# A nanobody against PTS Man IIA from Lactobacillus

Target sequence: MVQVLICTHEEMAVGVKKTAEFIMGPQKNLHAIAAYTDEHLDYQKMIAEFLAKHSSEPVVVLTDILGGSVNTTLGKMLDQYQNLHIISGVNLPMIVQLLLSNEKTLDETIQKTIAEAKNGIQYVNQTLTKQTSSLSDDF

Starting nanobody, numbered sequentially along the chain: EVQLVESGGGQVETGGSLRLSCQASGSISSIILVAWFRQRPGKEREFVATINYILDLITYGSSVKGRFTISRDNAKSTVYLQMNSLKPEDTAVYYCYAKTKRSESWGQGTQVTVSS

The two are predicted to dock like this:
């Protein structure tokens, strides 16, 4: 089973996990670490322990800012942990797609997940205009 | 809990078409995903098509993409699988699957047989 770990600066990870589980129901393979909080003082050690606990399973870590300290710290761990996979720029569509994916391989799962995460970011004013035009095209 | 009943299976010649139906009842408002799976003779159950209800996203298995179409009719609480350009390799028991916030449900399956 693929393990999904949200790791962000501050409480974002906790809030995003709670929101995902409100939408999807409880997810046993969804976890959160809020880096730079009192509860997660040594988040790097916590992640290392999590990776070791799940050493026979892929672990996909979802981070906030690409190139931020959380993201770059995890990037340095890639040489040590073959089961570690990292996606930056976490959002709710990313989590939903990752947890409900039916792709044959992890690489395909990650690529589809990234695509749907990007597709979930839209300027809605423009999307509603295209929606009207699309209905016309469908006729 | 959600109950699923498949229908529309049968025998058809190569190149033919069939439409499978999956009617859902019970706690249907909690459904987050509906899928079709199939089990070919001597093979493990394999993914065919899915509707992700949260993202409104449809995905197909590579062996059926371009030939099969999944759709839903919310008023009838029904999901369809339109199967076109059928091949002998599509011979299988087809299963409807639903995931809810709390549980998973499988239908009984419906046999599809594609003759040469």

All structures and binding effects described here come from computation, and none has been measured.

## The CDR1 and CDR2 loops

Problem: What does the nanobody substitution Leu33 to Glu, in CDR1, do?

Solution: It is predicted to diminish binding sharply. Leu33 rests against target Leu100, whereas the variant yields no reliable complex. A charged carboxylate probably makes a poor partner for that hydrocarbon side chain. The starting design remains the template, meaning the best design so far.

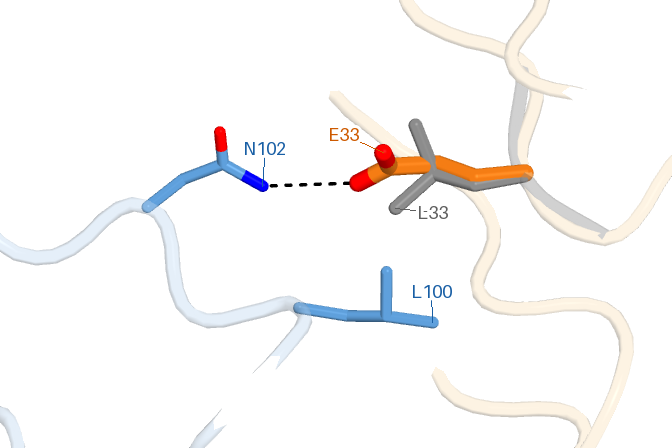
Leu33 to Glu near target Leu100 and Asn102, with the old side chain gray, the new one orange and target residues blue. Here and below, any dashes link polar atoms that lie close in one sampled model; the text follows the consensus of the predictions, so the two can differ.

Problem: How does Leu57 to Asn, in CDR2, fare?

Solution: The modelled interaction gets stronger, and this design becomes the template. Leu57 only leans on target Glu116. Asn keeps that contact and hydrogen-bonds to both Glu116 and Gln97, so an amide seems better suited to this polar, helical surface. Elsewhere, framework Phe37 now meets target Asn102, and CDR2's Thr59 meets target Glu103.

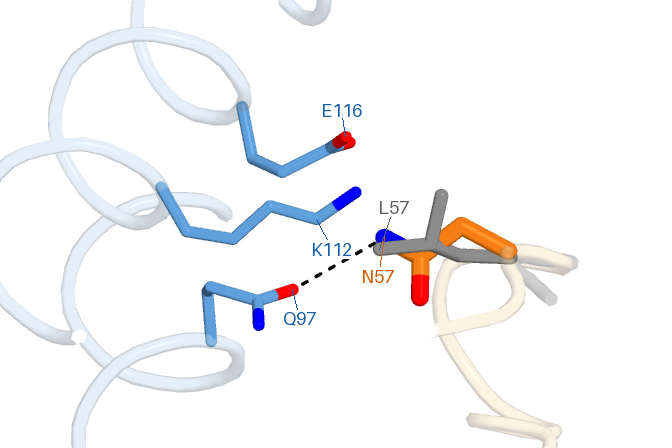
Leu57 to Asn beside target Gln97, Lys112 and Glu116.

Problem: What about Ile32 to Leu, in CDR1?

Solution: Predicted binding is essentially unchanged, so the template keeps Ile. Both isomers lie against target Met24 and Leu100, suggesting that this greasy patch accepts either branching pattern.

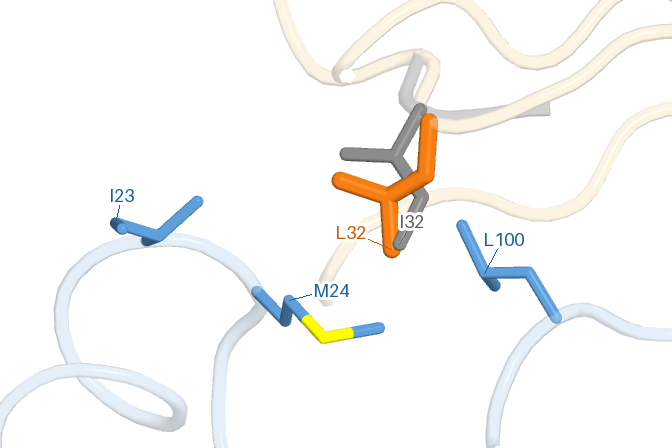
Ile32 to Leu beside target Ile23, Met24 and Leu100.

Problem: What happens when Leu55 to Met, in CDR2, accompanies Thr100 to Val, in CDR3?

Solution: The pair is expected to reduce affinity greatly and is dropped. In the template, Leu55 nestles against Pro93, Val96 and Gln97 on a target helix, while the nanobody's Thr100 only grazes target Met24. The variant has no dependable pose. Flexible Met may fit less snugly, but this step cannot separate the two substitutions.

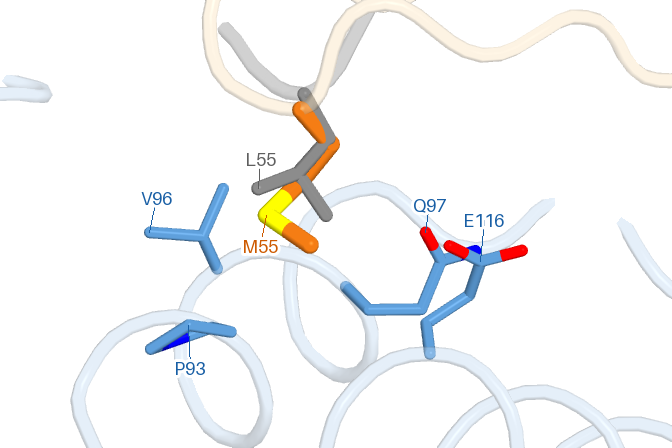
Leu55 to Met near target Pro93, Val96, Gln97 and Glu116.

Problem: How does CDR1 respond to Ile32 to Pro?

Solution: The variant is predicted to bind far more weakly, and Ile stays. No trustworthy pose emerges to replace the packing of Ile32 on target Met24 and Leu100. Proline reaches less far and constrains the backbone, which may explain why it differs so much from Leu here.

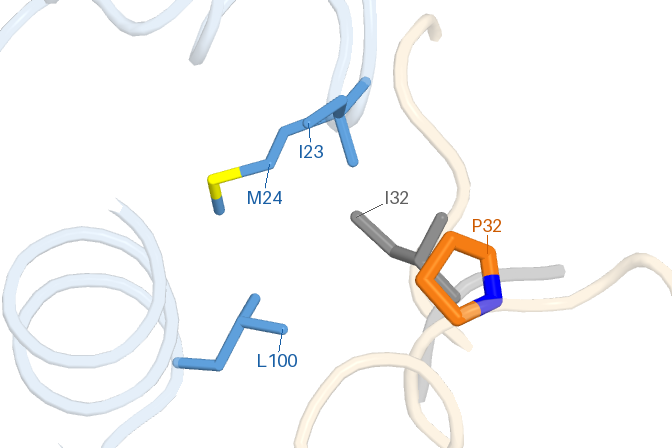
Ile32 to Pro, overlaid on the template's pose, with target Ile23, Met24 and Leu100.

## CDR2 and the target helices

Problem: What is the effect of Leu55 to Ile?

Solution: The modelled interaction gets weaker, so Leu is retained. Ile still touches target Pro93, Val96 and Gln97 and adds Glu116, while nanobody Lys101 gains a hydrogen bond to the backbone of target Phe22. However, Phe37 and Thr59 lose target Asn102 and Glu103. Branching closer to the backbone may shift how the whole nanobody sits.

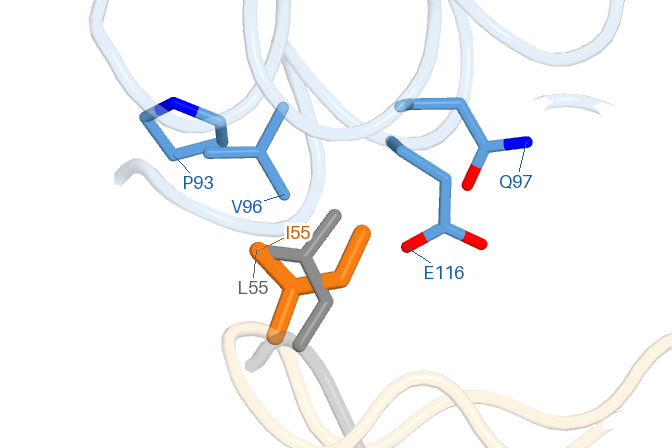
Leu55 to Ile beside target Pro93, Val96, Gln97 and Glu116.

Problem: What follows from Asn52 to Tyr?

Solution: A large loss of affinity is predicted, and Asn is kept. Asn52 just brushes target Val96, Gln97 and Leu100, and with Tyr the complex cannot be modelled convincingly. Light contact need not mean spare room: the ring may crowd the interface or disturb CDR2.

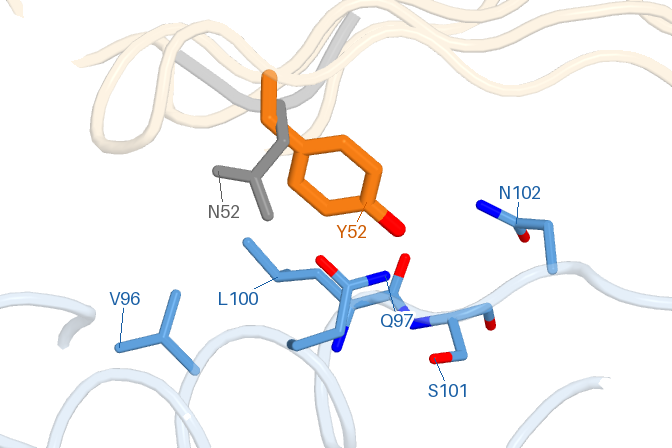
Asn52 to Tyr, overlaid on the template's pose, near target Val96, Gln97 and Leu100 to Asn102.

Problem: Where does Leu55 to Tyr lead?

Solution: It is predicted to diminish binding severely and is set aside. Leu's seat on target Pro93, Val96 and Gln97 gives way to an uncertain pose. Alongside the Ile result, this suggests that the site selects for shape as well as hydrophobicity.

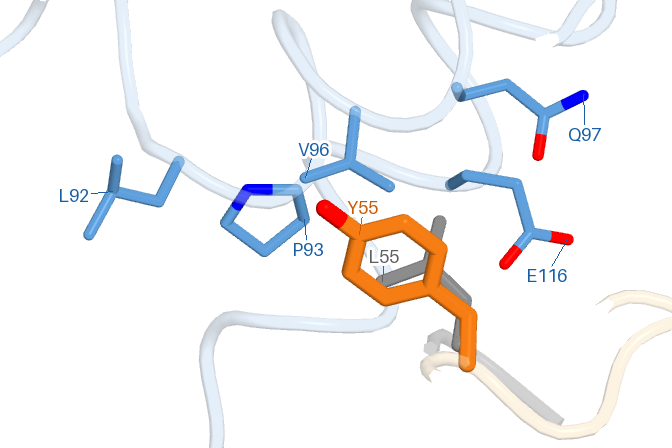
Leu55 to Tyr, overlaid on the template's pose, near target Leu92, Pro93, Val96, Gln97 and Glu116.

Problem: What does Ile54 to Pro bring?

Solution: The modelled interaction gets much weaker, leaving the template as it is. Ile54 bridges the hydrophobic target residues Ile23 and Val96, but the Pro variant finds no credible placement. Proline probably cannot span them, and it may also bend the loop.

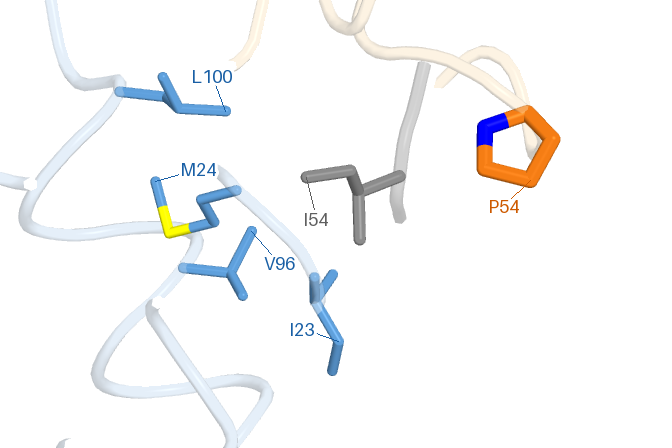
Ile54 to Pro, overlaid on the template's pose, with target Ile23, Met24, Val96 and Leu100.

Problem: How do Leu55 to Trp and Asn57 to Arg perform together?

Solution: This design is predicted to bind much more weakly and is not carried forward. With no reliable pose, neither Leu55's helix packing nor Asn57's hydrogen bonds have a clear replacement. Arg could in principle pair with target Glu116, but both new side chains are bulky, and either could be responsible.

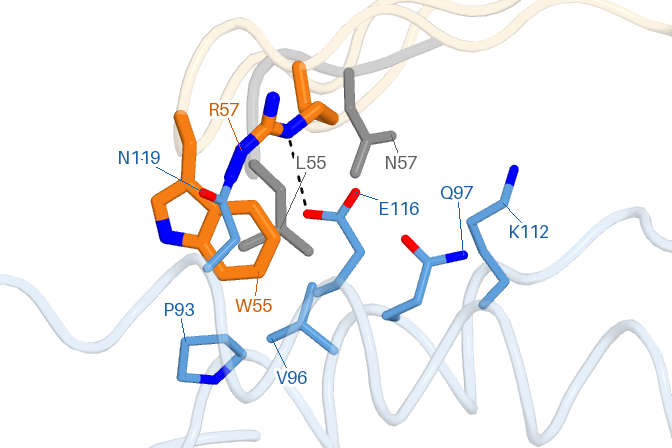
Leu55 to Trp and Asn57 to Arg near target Pro93, Val96, Gln97, Lys112, Glu116 and Asn119.

Problem: What about Ile54 to Phe with Asn57 to Ala?

Solution: The combination is expected to reduce affinity steeply, and the template stands. Phe still contacts target Ile23 and Val96. Ala touches target Glu116 but cannot make Asn's hydrogen bonds, a plausible cost. Phe37 loses target Asn102, Thr59 trades packing on target Glu103 for a hydrogen bond, and Lys101 bonds to the target's Phe22 backbone.

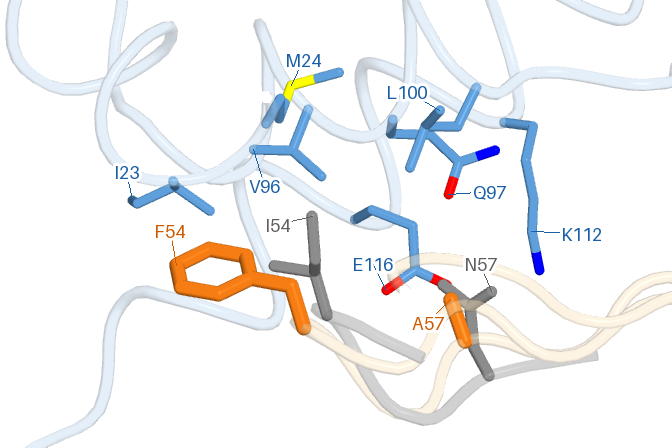
Ile54 to Phe and Asn57 to Ala near target Ile23, Val96, Gln97 and Glu116.

Problem: And Ile54 to Phe with Thr59 to Ser?

Solution: Predicted binding falls a long way, so neither is kept. Phe again holds target Ile23 and Val96, while the smaller Ser only skims target Glu103 and Lys112. Lys101 gains target Ile23 and the Phe22 backbone, but Phe37 loses Asn102. Phe54 is common to both pairs and may tilt the nanobody, although it is never tested alone.

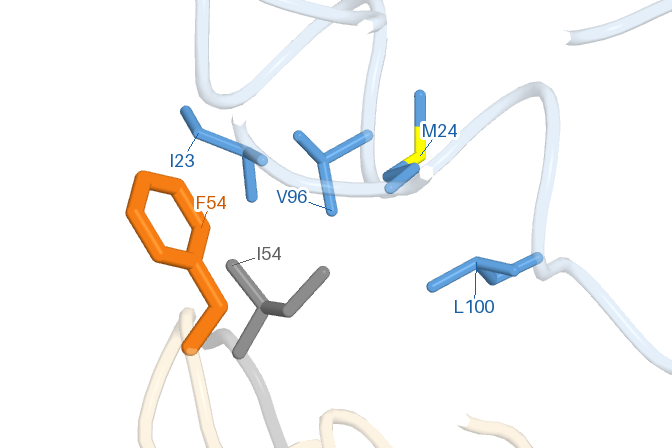
Ile54 to Phe beside target Ile23, Met24, Val96 and Leu100.

## Around the target's Leu100 loop

Problem: What does Thr50 to Gln, in CDR2, do?

Solution: It is predicted to boost binding and joins the template. Thr50 hardly reaches target Asn102, whereas Gln hydrogen-bonds to it and to the backbone of target Leu100. The longer amide seems well matched to the loop's exposed polar groups, even though Leu33 loses its contact with Leu100.

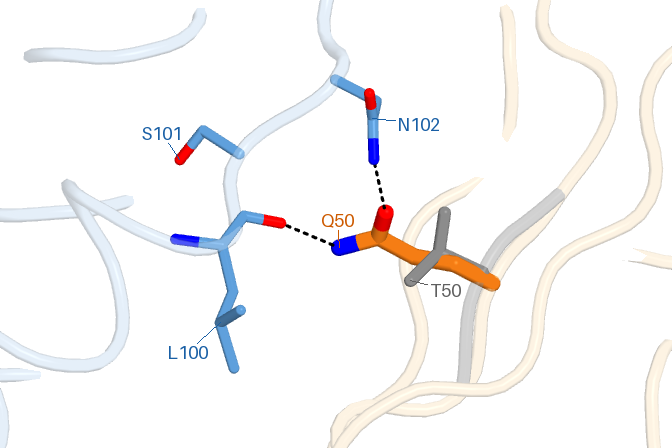
Thr50 to Gln beside target Leu100, Ser101 and Asn102.

Problem: How do Ile28 to Thr and Ile32 to Leu, both in CDR1, fare as a pair?

Solution: They are expected to enhance affinity, and both enter the template. Position 28 makes no lasting target contact with either side chain. Leu32 covers target Met24 and Leu100 as Ile does, and Leu33 regains Leu100. Leu32 alone is neutral on an earlier template, so Thr28 may help indirectly, but the contacts do not settle the cause.

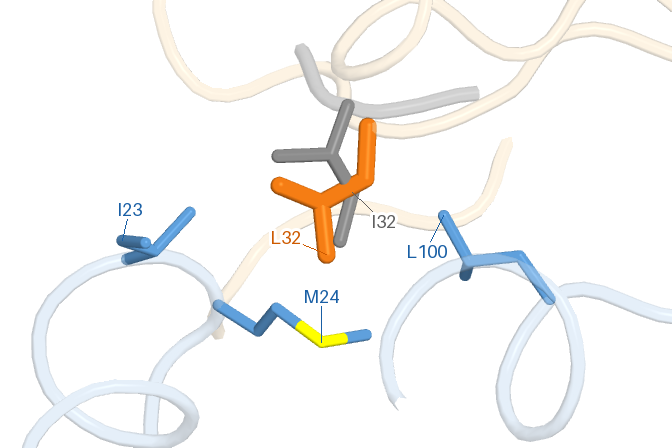
Ile32 to Leu with target Ile23, Met24 and Leu100.

Problem: What does Leu55 to Tyr do on this template?

Solution: The modelled interaction again gets far weaker, and Leu stays. Tyr keeps target Val96 but loses Pro93 and Gln97. Leu32 leaves target Leu100, and the hydrogen bonds from Asn57 to target Gln97 and from the Ile58 backbone to target Lys112 disappear. Thr59 and Lys101 pick up target Lys112 and Gly25, respectively, but the ring appears to unseat its neighbors.

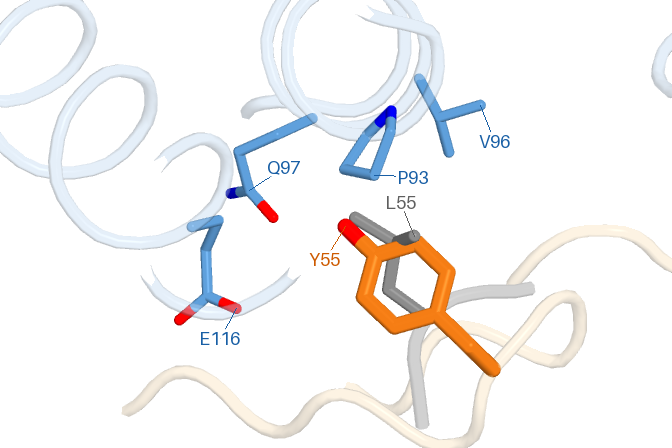
Leu55 to Tyr beside target Pro93, Val96, Gln97 and Glu116.

Problem: What comes of Gln50 to Asp with Thr59 to Asn?

Solution: Predicted affinity stays about level, so the template is unchanged. Asp keeps the hydrogen bond to target Asn102 but loses the one to the Leu100 backbone. Asn59 hydrogen-bonds to target Glu103, where Thr only packs, and Ile58 loses its bond to target Lys112. The gain and losses may cancel.

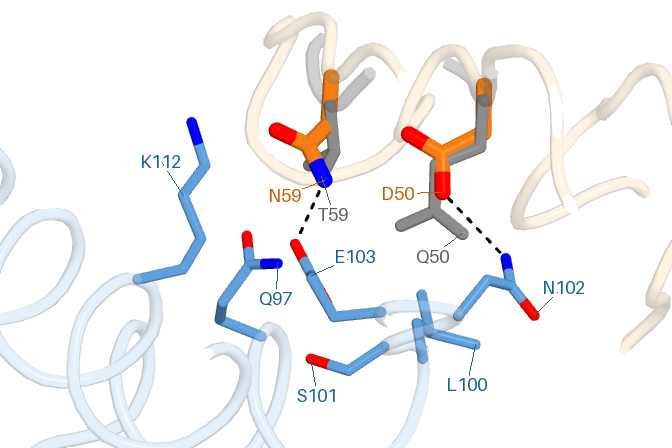
Gln50 to Asp and Thr59 to Asn near target Leu100, Asn102, Glu103 and Lys112.

## The whole interface

The best design carries Ile28 to Thr, Ile32 to Leu, Thr50 to Gln and Leu57 to Asn. It has a confidently modelled interface and is predicted to bind far more tightly than the starting nanobody.

Final sequence: EVQLVESGGGQVETGGSLRLSCQASGSTSSILLVAWFRQRPGKEREFVAQINYILDNITYGSSVKGRFTISRDNAKSTVYLQMNSLKPEDTAVYYCYAKTKRSESWGQGTQVTVSS

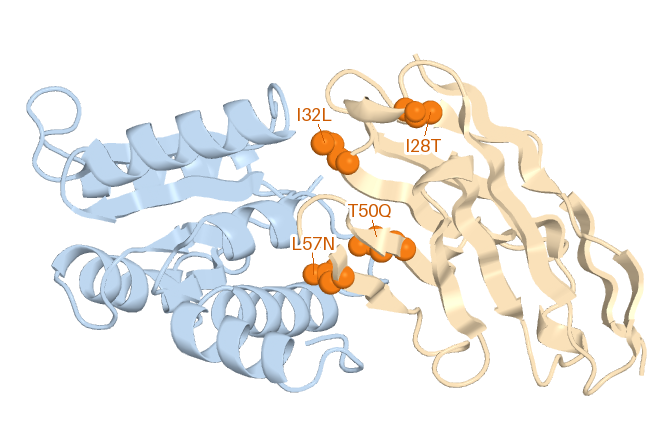
The final complex, with the target pale blue, the nanobody pale orange and side chains that differ from the start as orange spheres.

The predictions favor branched aliphatic side chains on the target's hydrophobic patch: Leu or Ile at nanobody position 32, Leu at 33, Ile at 54 and especially Leu at 55. These cover target Ile23, Met24, Pro93, Val96 and Leu100. CDR3's Lys99 and Lys101 add packing on Leu100 and Met24, while framework Phe37 and Phe47 rest on target Asn102.

At the polar edges, the models favor amides: Gln50 for the target's Leu100 backbone and Asn102, and Asn57 for its Gln97 and Glu116. They disfavor Glu at 33, Pro at 32 or 54, Tyr at 52, and Ile or Tyr at 55. Phe at 54 and Met or Trp at 55 also look risky, although that evidence comes only from paired substitutions.